Scientist: The target is a bacterial type II toxin-antitoxin system VapC family toxin.

Target sequence: MLDIDDEARTLAEKIISNKGMPEEFPEDALHIAVAAVNGIEVIITWNIGHLNNPFTRKKIRQIVENQGYACPEICSPDELLEVKK

Starting minibinder sequence: NNLPNPPNSTRYLFALGPMPKKRAERVARRARRVVERTIRESPEGWLSAAMVRILESPKDSSKWDLYVLLAVKKGDRGEDRLRLFLELQRLVDQ

Folding the sequences together gives this model.
Amino acid sequence: MLDIDDEARTLAEKIISNKGMPEEFPEDALHIAVAAVNGIEVIITWNIGHLNNPFTRKKIRQIVENQGYACPEICSPDELLEVKK
Amino acid sequence: NNLPNPPNSTRYLFALGPMPKKRAERVARRARRVVERTIRESPEGWLSAAMVRILESPKDSSKWDLYVLLAVKKGDRGEDRLRLFLELQRLVDQ
């Protein structure tokens, strides 16, 4: 039985191998995978620059959902400030 | 092992790093204290659960990330939530 960390690493590898994420950014794939396997709805991070592309996000979502997980939304703290009123 | 999924809540992951393992361990201990205090002091229980984990980066064993998982009740607690995120970020910036 895989533990959660191994499960997340496996999903991150799938994101990379299915070209949802460039091989140069395995840490970002791991962030998404950790969130997905833990049932997280929103990832908060300052480091989303190359993920701020709707086609990239759509492809990642398809890969994650094909592996049986709900795909989290990715948001920066700055975006939370802008919606705060 | 898993973050609870209470009703009427949104679950967040706040990703911090990369950093050396010893630093990740120290920051994780401090982050646990912050989230545990926040849970105890939350008006109406707006922060109901939290978990702090560190995880080795996939291609470099000298680099580690810190993950703060939070269960936040839906409602008008955006300011409290943001204050928590900023406090956690300050632990990393130190």

All structures and mutation effects here are computed predictions, not measurements.

The first step mutates the binder's first strand with R11Y/L13F. What happens?

Colleague: Predicted binding is greatly reduced, and no reliable complex emerges. In the starting design, both residues make backbone hydrogen bonds to the target strand around V42. The R11 side chain also hydrogen-bonds to the target's G39 backbone, while L13 rests against target V34, A35 and I40. Bulky rings may disrupt this close fit, though either mutation could be responsible.

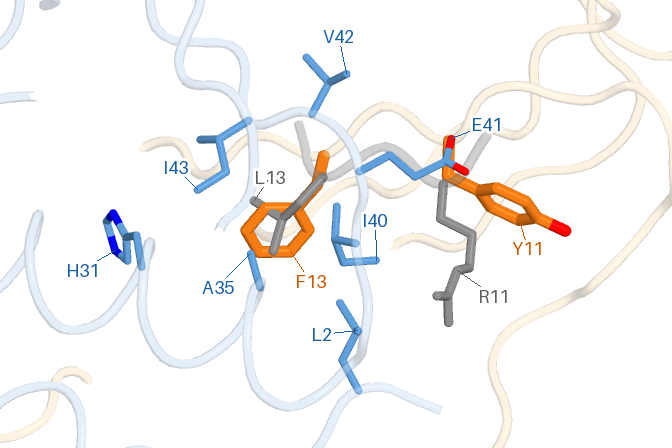
R11Y and L13F near target A35, I40 and E41, with old side chains in gray, new ones in orange and target residues in blue. The close-ups each come from a single predicted structure, whose polar contacts are dashed; the discussion ignores those that don't recur across predictions.

Scientist: Back on the starting design, what about T10N/E79D?

Colleague: The pair is predicted to be deleterious. Binder T10 lies against target E41, which asparagine only grazes. Position 79, in the second helix, has no lasting target contact either way. Threonine favors strands more than asparagine does, which may matter here, but the two mutations aren't separated.

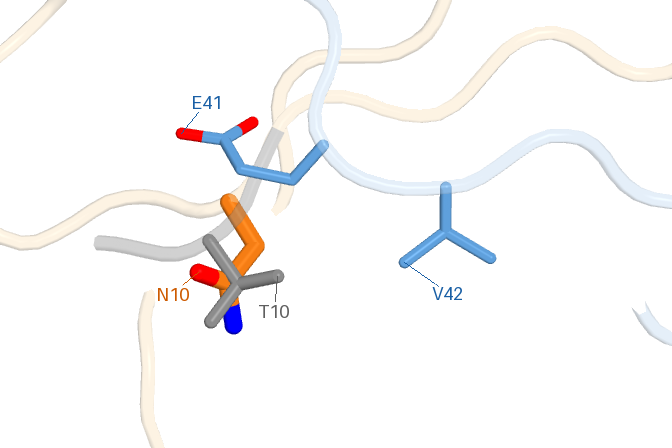
T10N beside target E41 and V42.

Scientist: And R11Y/L86I?

Colleague: Predicted binding falls sharply, leaving no dependable binding mode. Binder L86, in the second helix, originally touches target W46, and isoleucine could alter that fit. Still, both steps containing R11Y behave alike, which casts suspicion on replacing the arginine.

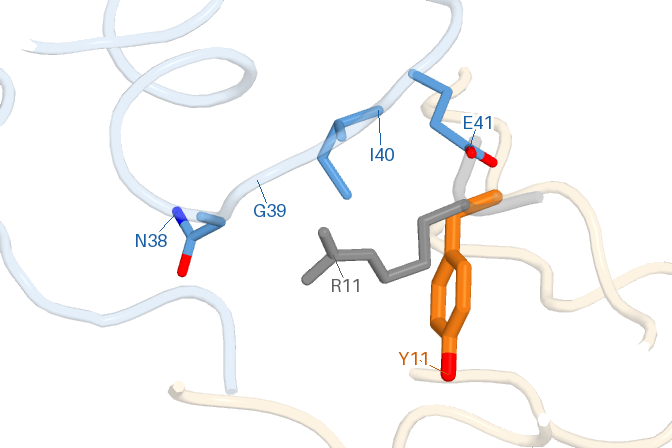
R11Y near target G39, I40 and E41.

Scientist: What does R11E/E79K do?

Colleague: It is predicted to be strongly deleterious, again without a credible complex. Glutamate cannot donate arginine's hydrogen bond to the target's G39 backbone, and it brings negative charge close to target E41. That seems a likelier cause than the charge reversal at binder position 79, which had no stable contact.

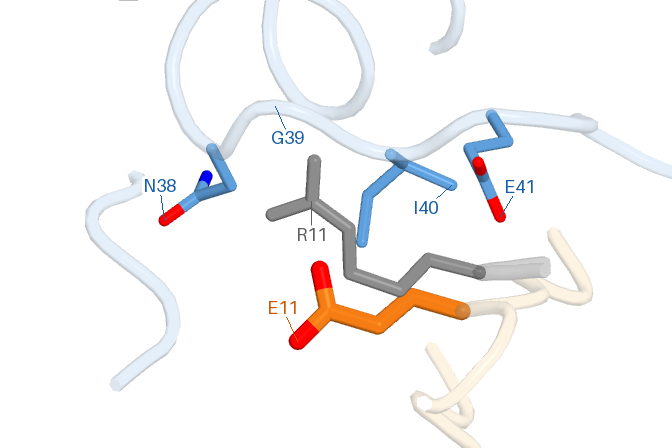
R11E near target G39, I40 and E41.

Scientist: How does T10A/L13N fare?

Colleague: Predicted binding is much reduced, and the binder has no well-defined placement. Asparagine puts a polar amide where L13 met the hydrophobic patch of target V34, A35 and I40, probably a poor exchange. Alanine also trims the side chain that lay against target E41, so both may contribute.

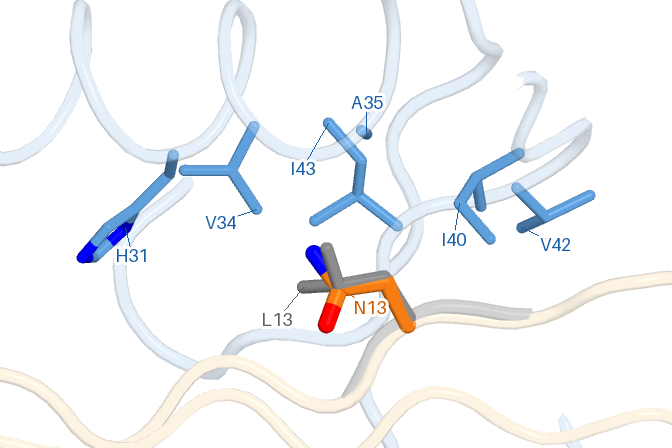
L13N facing target V34, A35 and I40.

Scientist: Next is R11I/L69F, spanning the binder's first and third strands.

Colleague: That brings a large reduction in predicted binding. I11 still touches target I40 and keeps backbone bonding to E41, but the hydrogen bonds to G39 and V42 disappear. F69 touches target I40, whereas leucine also reached N38. An isoleucine side chain cannot hydrogen-bond, so hydrophobic contact seems an inadequate substitute for arginine, though F69's share is unresolved.

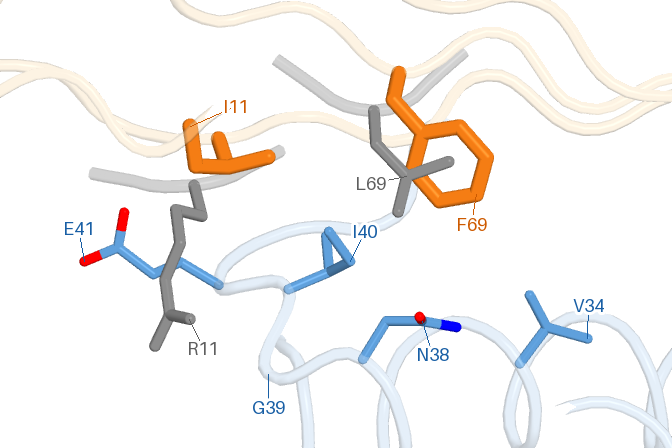
R11I and L69F around target N38, G39 and I40.

Scientist: What about R11E/R53Q?

Colleague: These are predicted to be highly deleterious. E11 stays against target I40 but loses the bond to G39 and the backbone pairing with E41 and V42. On the binder's second strand, R53 had a salt bridge to target D5, while Q53 contacts target L2 instead. Removing positive charge beside both acidic target residues plausibly costs more than the new contacts return.

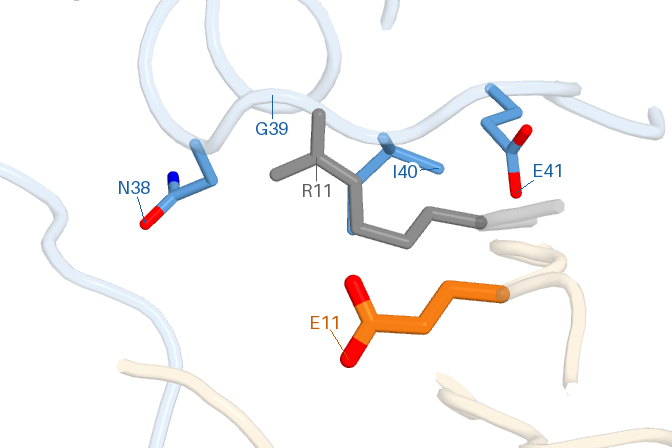
R11E beside target G39, I40 and E41.

Scientist: And N2S/L69H?

Colleague: Predicted binding is essentially unchanged, so the starting design remains the running best. Binder N2, in a loop, only brushed target I4 and N38, and serine makes no persistent contact. H69 keeps leucine's contact with target N38 but loses I40. Position 69 apparently tolerates a small polar ring.

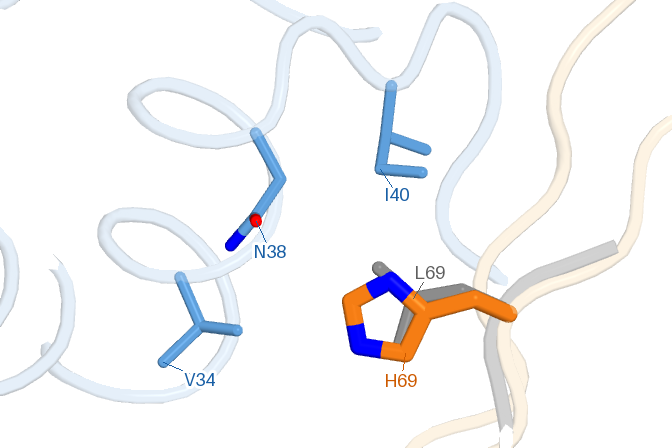
L69H near target V34, N38 and I40.

Scientist: What comes of L69F/R77Y?

Colleague: Predicted binding is improved, and this becomes the running best. F69 keeps leucine's contacts with target N38 and I40 and also reaches V34, so the larger ring seems to cover that patch more fully. Binder R11 gains a salt bridge to target E41. Loop position 77 has no consistent target contact before or after, although an indirect effect is possible. The result also suggests that R11I drove the earlier loss with R11I/L69F.

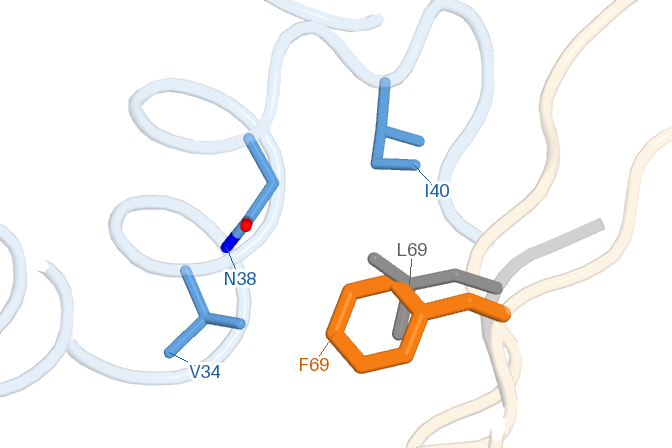
L69F against target V34, N38 and I40.

Scientist: With F69 and Y77 carried forward, what does P18A/F69L do?

Colleague: Predicted binding drops steeply, with no trustworthy complex. Leucine gives up the ring that spanned target V34, N38 and I40, yet the starting design had a defined interface with leucine there. Binder P18 only skimmed target E27, so contacts don't explain a loss this large. Alanine might loosen that loop.

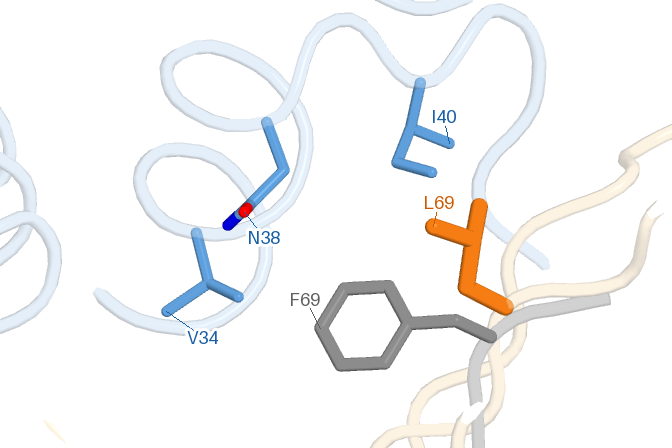
F69L near target V34, N38 and I40, with the variant laid onto the earlier design's pose.

Scientist: How about E56V/Y67K, on the second and third strands?

Colleague: The combination is predicted to be deleterious. Binder E56's backbone hydrogen bond to target R9 gives way to faint contact with R9 and L30. Y67 lay against target H31 and V34, whereas lysine only hydrogen-bonds to H31, and binder D65 loses its own bond to that histidine. Losing the ring's surface is a plausible cause, as is losing the R9 bond.

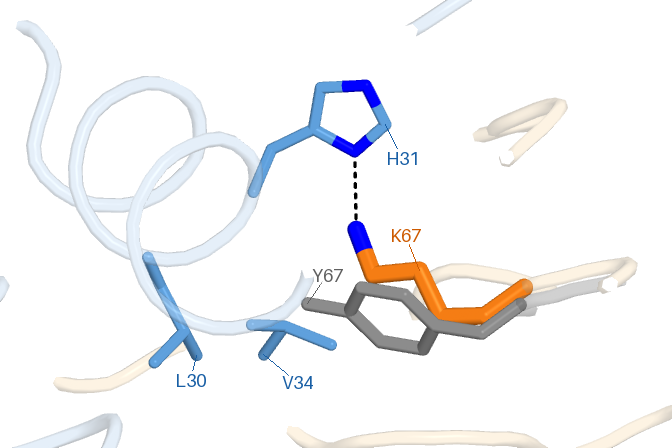
Y67K near target L30, H31 and V34.

Scientist: And E56N/F69Y?

Colleague: Predicted binding is reduced. N56 has no stable target contact, so the R9 bond goes again. Y69 retains target I40 but lets go of V34 and N38. The added hydroxyl may shift the ring off the patch, though its effect can't be told apart from that of E56N.

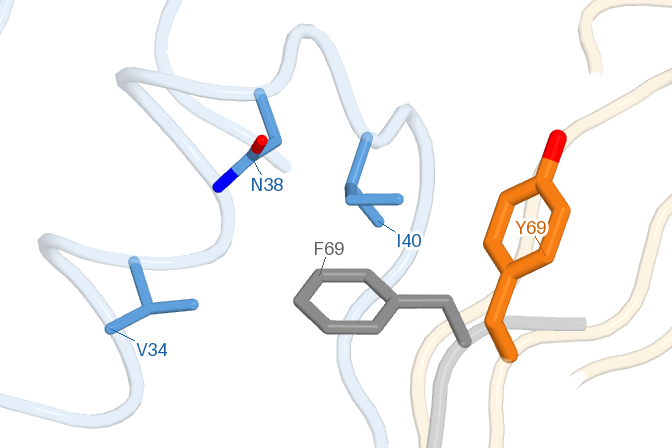
F69Y near target V34, N38 and I40.

Scientist: What happens with E56D/Y67W?

Colleague: They are predicted to be severely deleterious. D56 keeps the negative charge but loses the bond to target R9. W67 retains H31 and V34, hydrogen-bonds to H31 and extends to target L2 and L30. Meanwhile, binder L13 loses target A35 and I40, and the salt bridge from binder R53 to target D5 breaks. The larger ring may gain its contacts by displacing its neighbors.

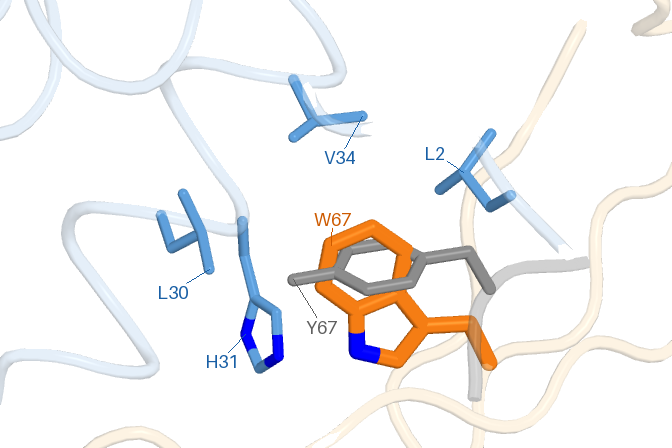
Y67W among target L2, L30, H31 and V34.

Scientist: What about L3K/A15E?

Colleague: This step reduces predicted binding. In the running best, binder L3 touches target N38 from a loop, and lysine drops that contact. On the first strand, E15 keeps alanine's contact with target H31, adds a hydrogen bond to it and pairs with the target's I44 backbone. However, binder R11 loses its salt bridge to target E41. The new bonds may not repay these losses or the cost of partly burying a charge.

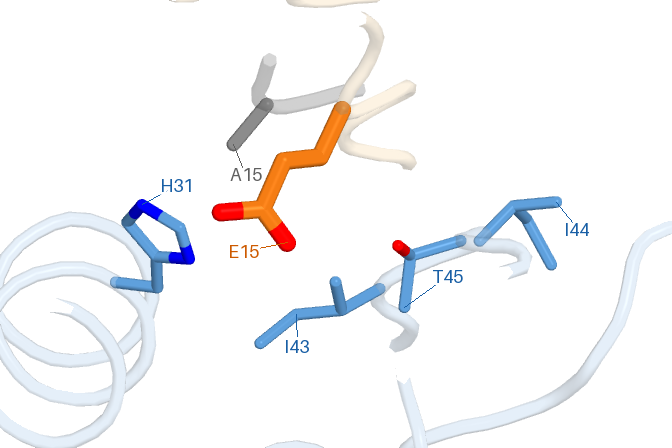
A15E beside target H31, I44 and T45.

Scientist: And A15V/P18K?

Colleague: The pair is predicted to be beneficial, giving a new running best. V15 sits against target H31 and adds backbone pairing with I44. Glutamate made that pairing too, but valine is uncharged and well suited to strands. K18 settles against target E27, which proline scarcely reached. Opposite charges may help, though no salt bridge is predicted. Binder Y67 also hydrogen-bonds to target H31 in place of D65, and binder R81 and L82 meet target L80. Neither mutation can take sole credit.

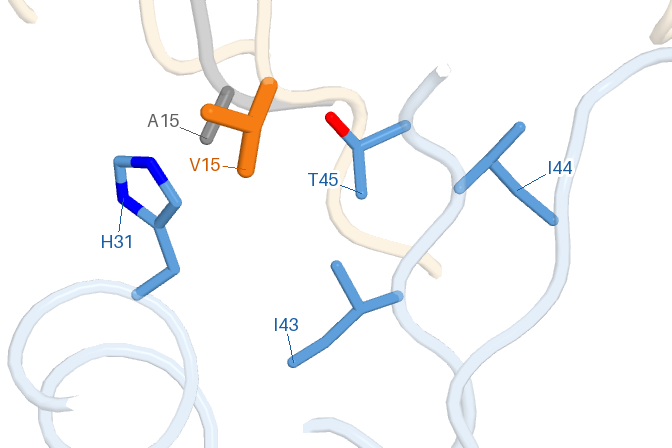
A15V beside target H31, I44 and T45.

Scientist: Keeping V15 and K18 as well, what does S57A/Y67S do?

Colleague: Predicted binding is reduced. Loop position 57 has only glancing contact, with target R9 and E27 before and E27 afterward. S67 gives up tyrosine's hydrogen bond to target H31 and its contact with H31 and V34. Binder D65 regains its bond to H31, but serine is probably too small to cover this surface.

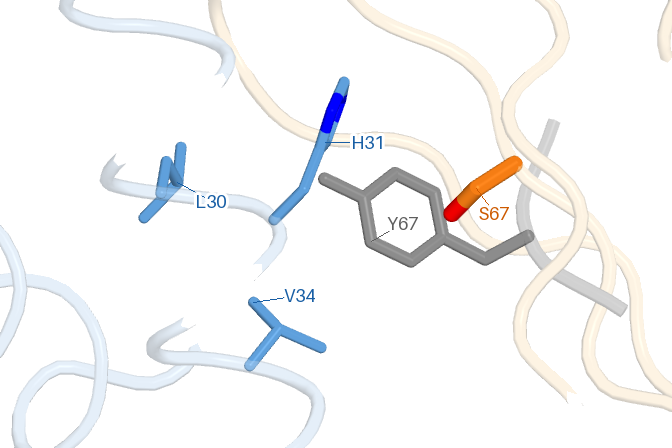
Y67S near target L30, H31 and V34.

Scientist: How does Y12I/L13I fare?

Colleague: It is predicted to be deleterious. Binder Y12 lay across target V42 and I44, while isoleucine reaches only V42. I13 keeps the backbone pairing and the contact with target I40, but trades A35 for I43. Both replacements are hydrophobic and favor strands, so reach and shape seem to matter too.

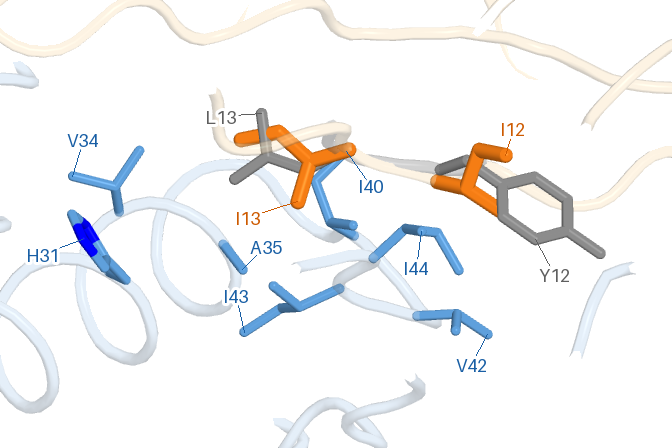
Y12I and L13I near target A35, I40, V42, I43 and I44.

Scientist: Which design is best overall?

Colleague: The one carrying A15V/P18K/L69F/R77Y. Its predicted binding is greatly improved over the start, and its interface is modelled with confidence.

Final sequence: NNLPNPPNSTRYLFVLGKMPKKRAERVARRARRVVERTIRESPEGWLSAAMVRILESPKDSSKWDLYVFLAVKKGDYGEDRLRLFLELQRLVDQ

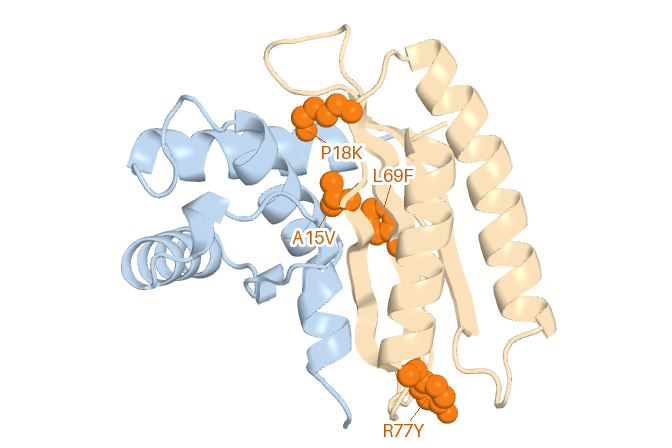
The whole final complex, with the target in pale blue, the binder in pale orange and side chains that differ from the start as orange spheres.

Scientist: So what does this target want from a binder?

Colleague: The predictions favor a strand that pairs with the target's backbone from E41 to I44, though the paired mutations make each side-chain preference an inference. On that binder strand, they favor arginine at 11 for target G39 and E41, tyrosine at 12 across V42 and I44, leucine at 13 against A35 and I40, and valine at 15 beside H31. T10 is worth keeping too.

Against the target's helix, they favor tyrosine at binder position 67 for H31 and V34, and phenylalanine at 69 for V34, N38 and I40. Around the edges, binder R53, E56 and K18 sit by the oppositely charged target residues D5, R9 and E27. The binder's second helix adds hydrophobic contact through L82 and F85, around target W46, P77 and L80.

The predictions argue most strongly against replacing R11. They also disfavor a polar, aromatic or beta-branched residue at 13, glutamate at 15, replacing E56, and lysine, serine or tryptophan at 67. Extra contacts at one position appear to help only when the strand pairing and neighboring interactions largely survive.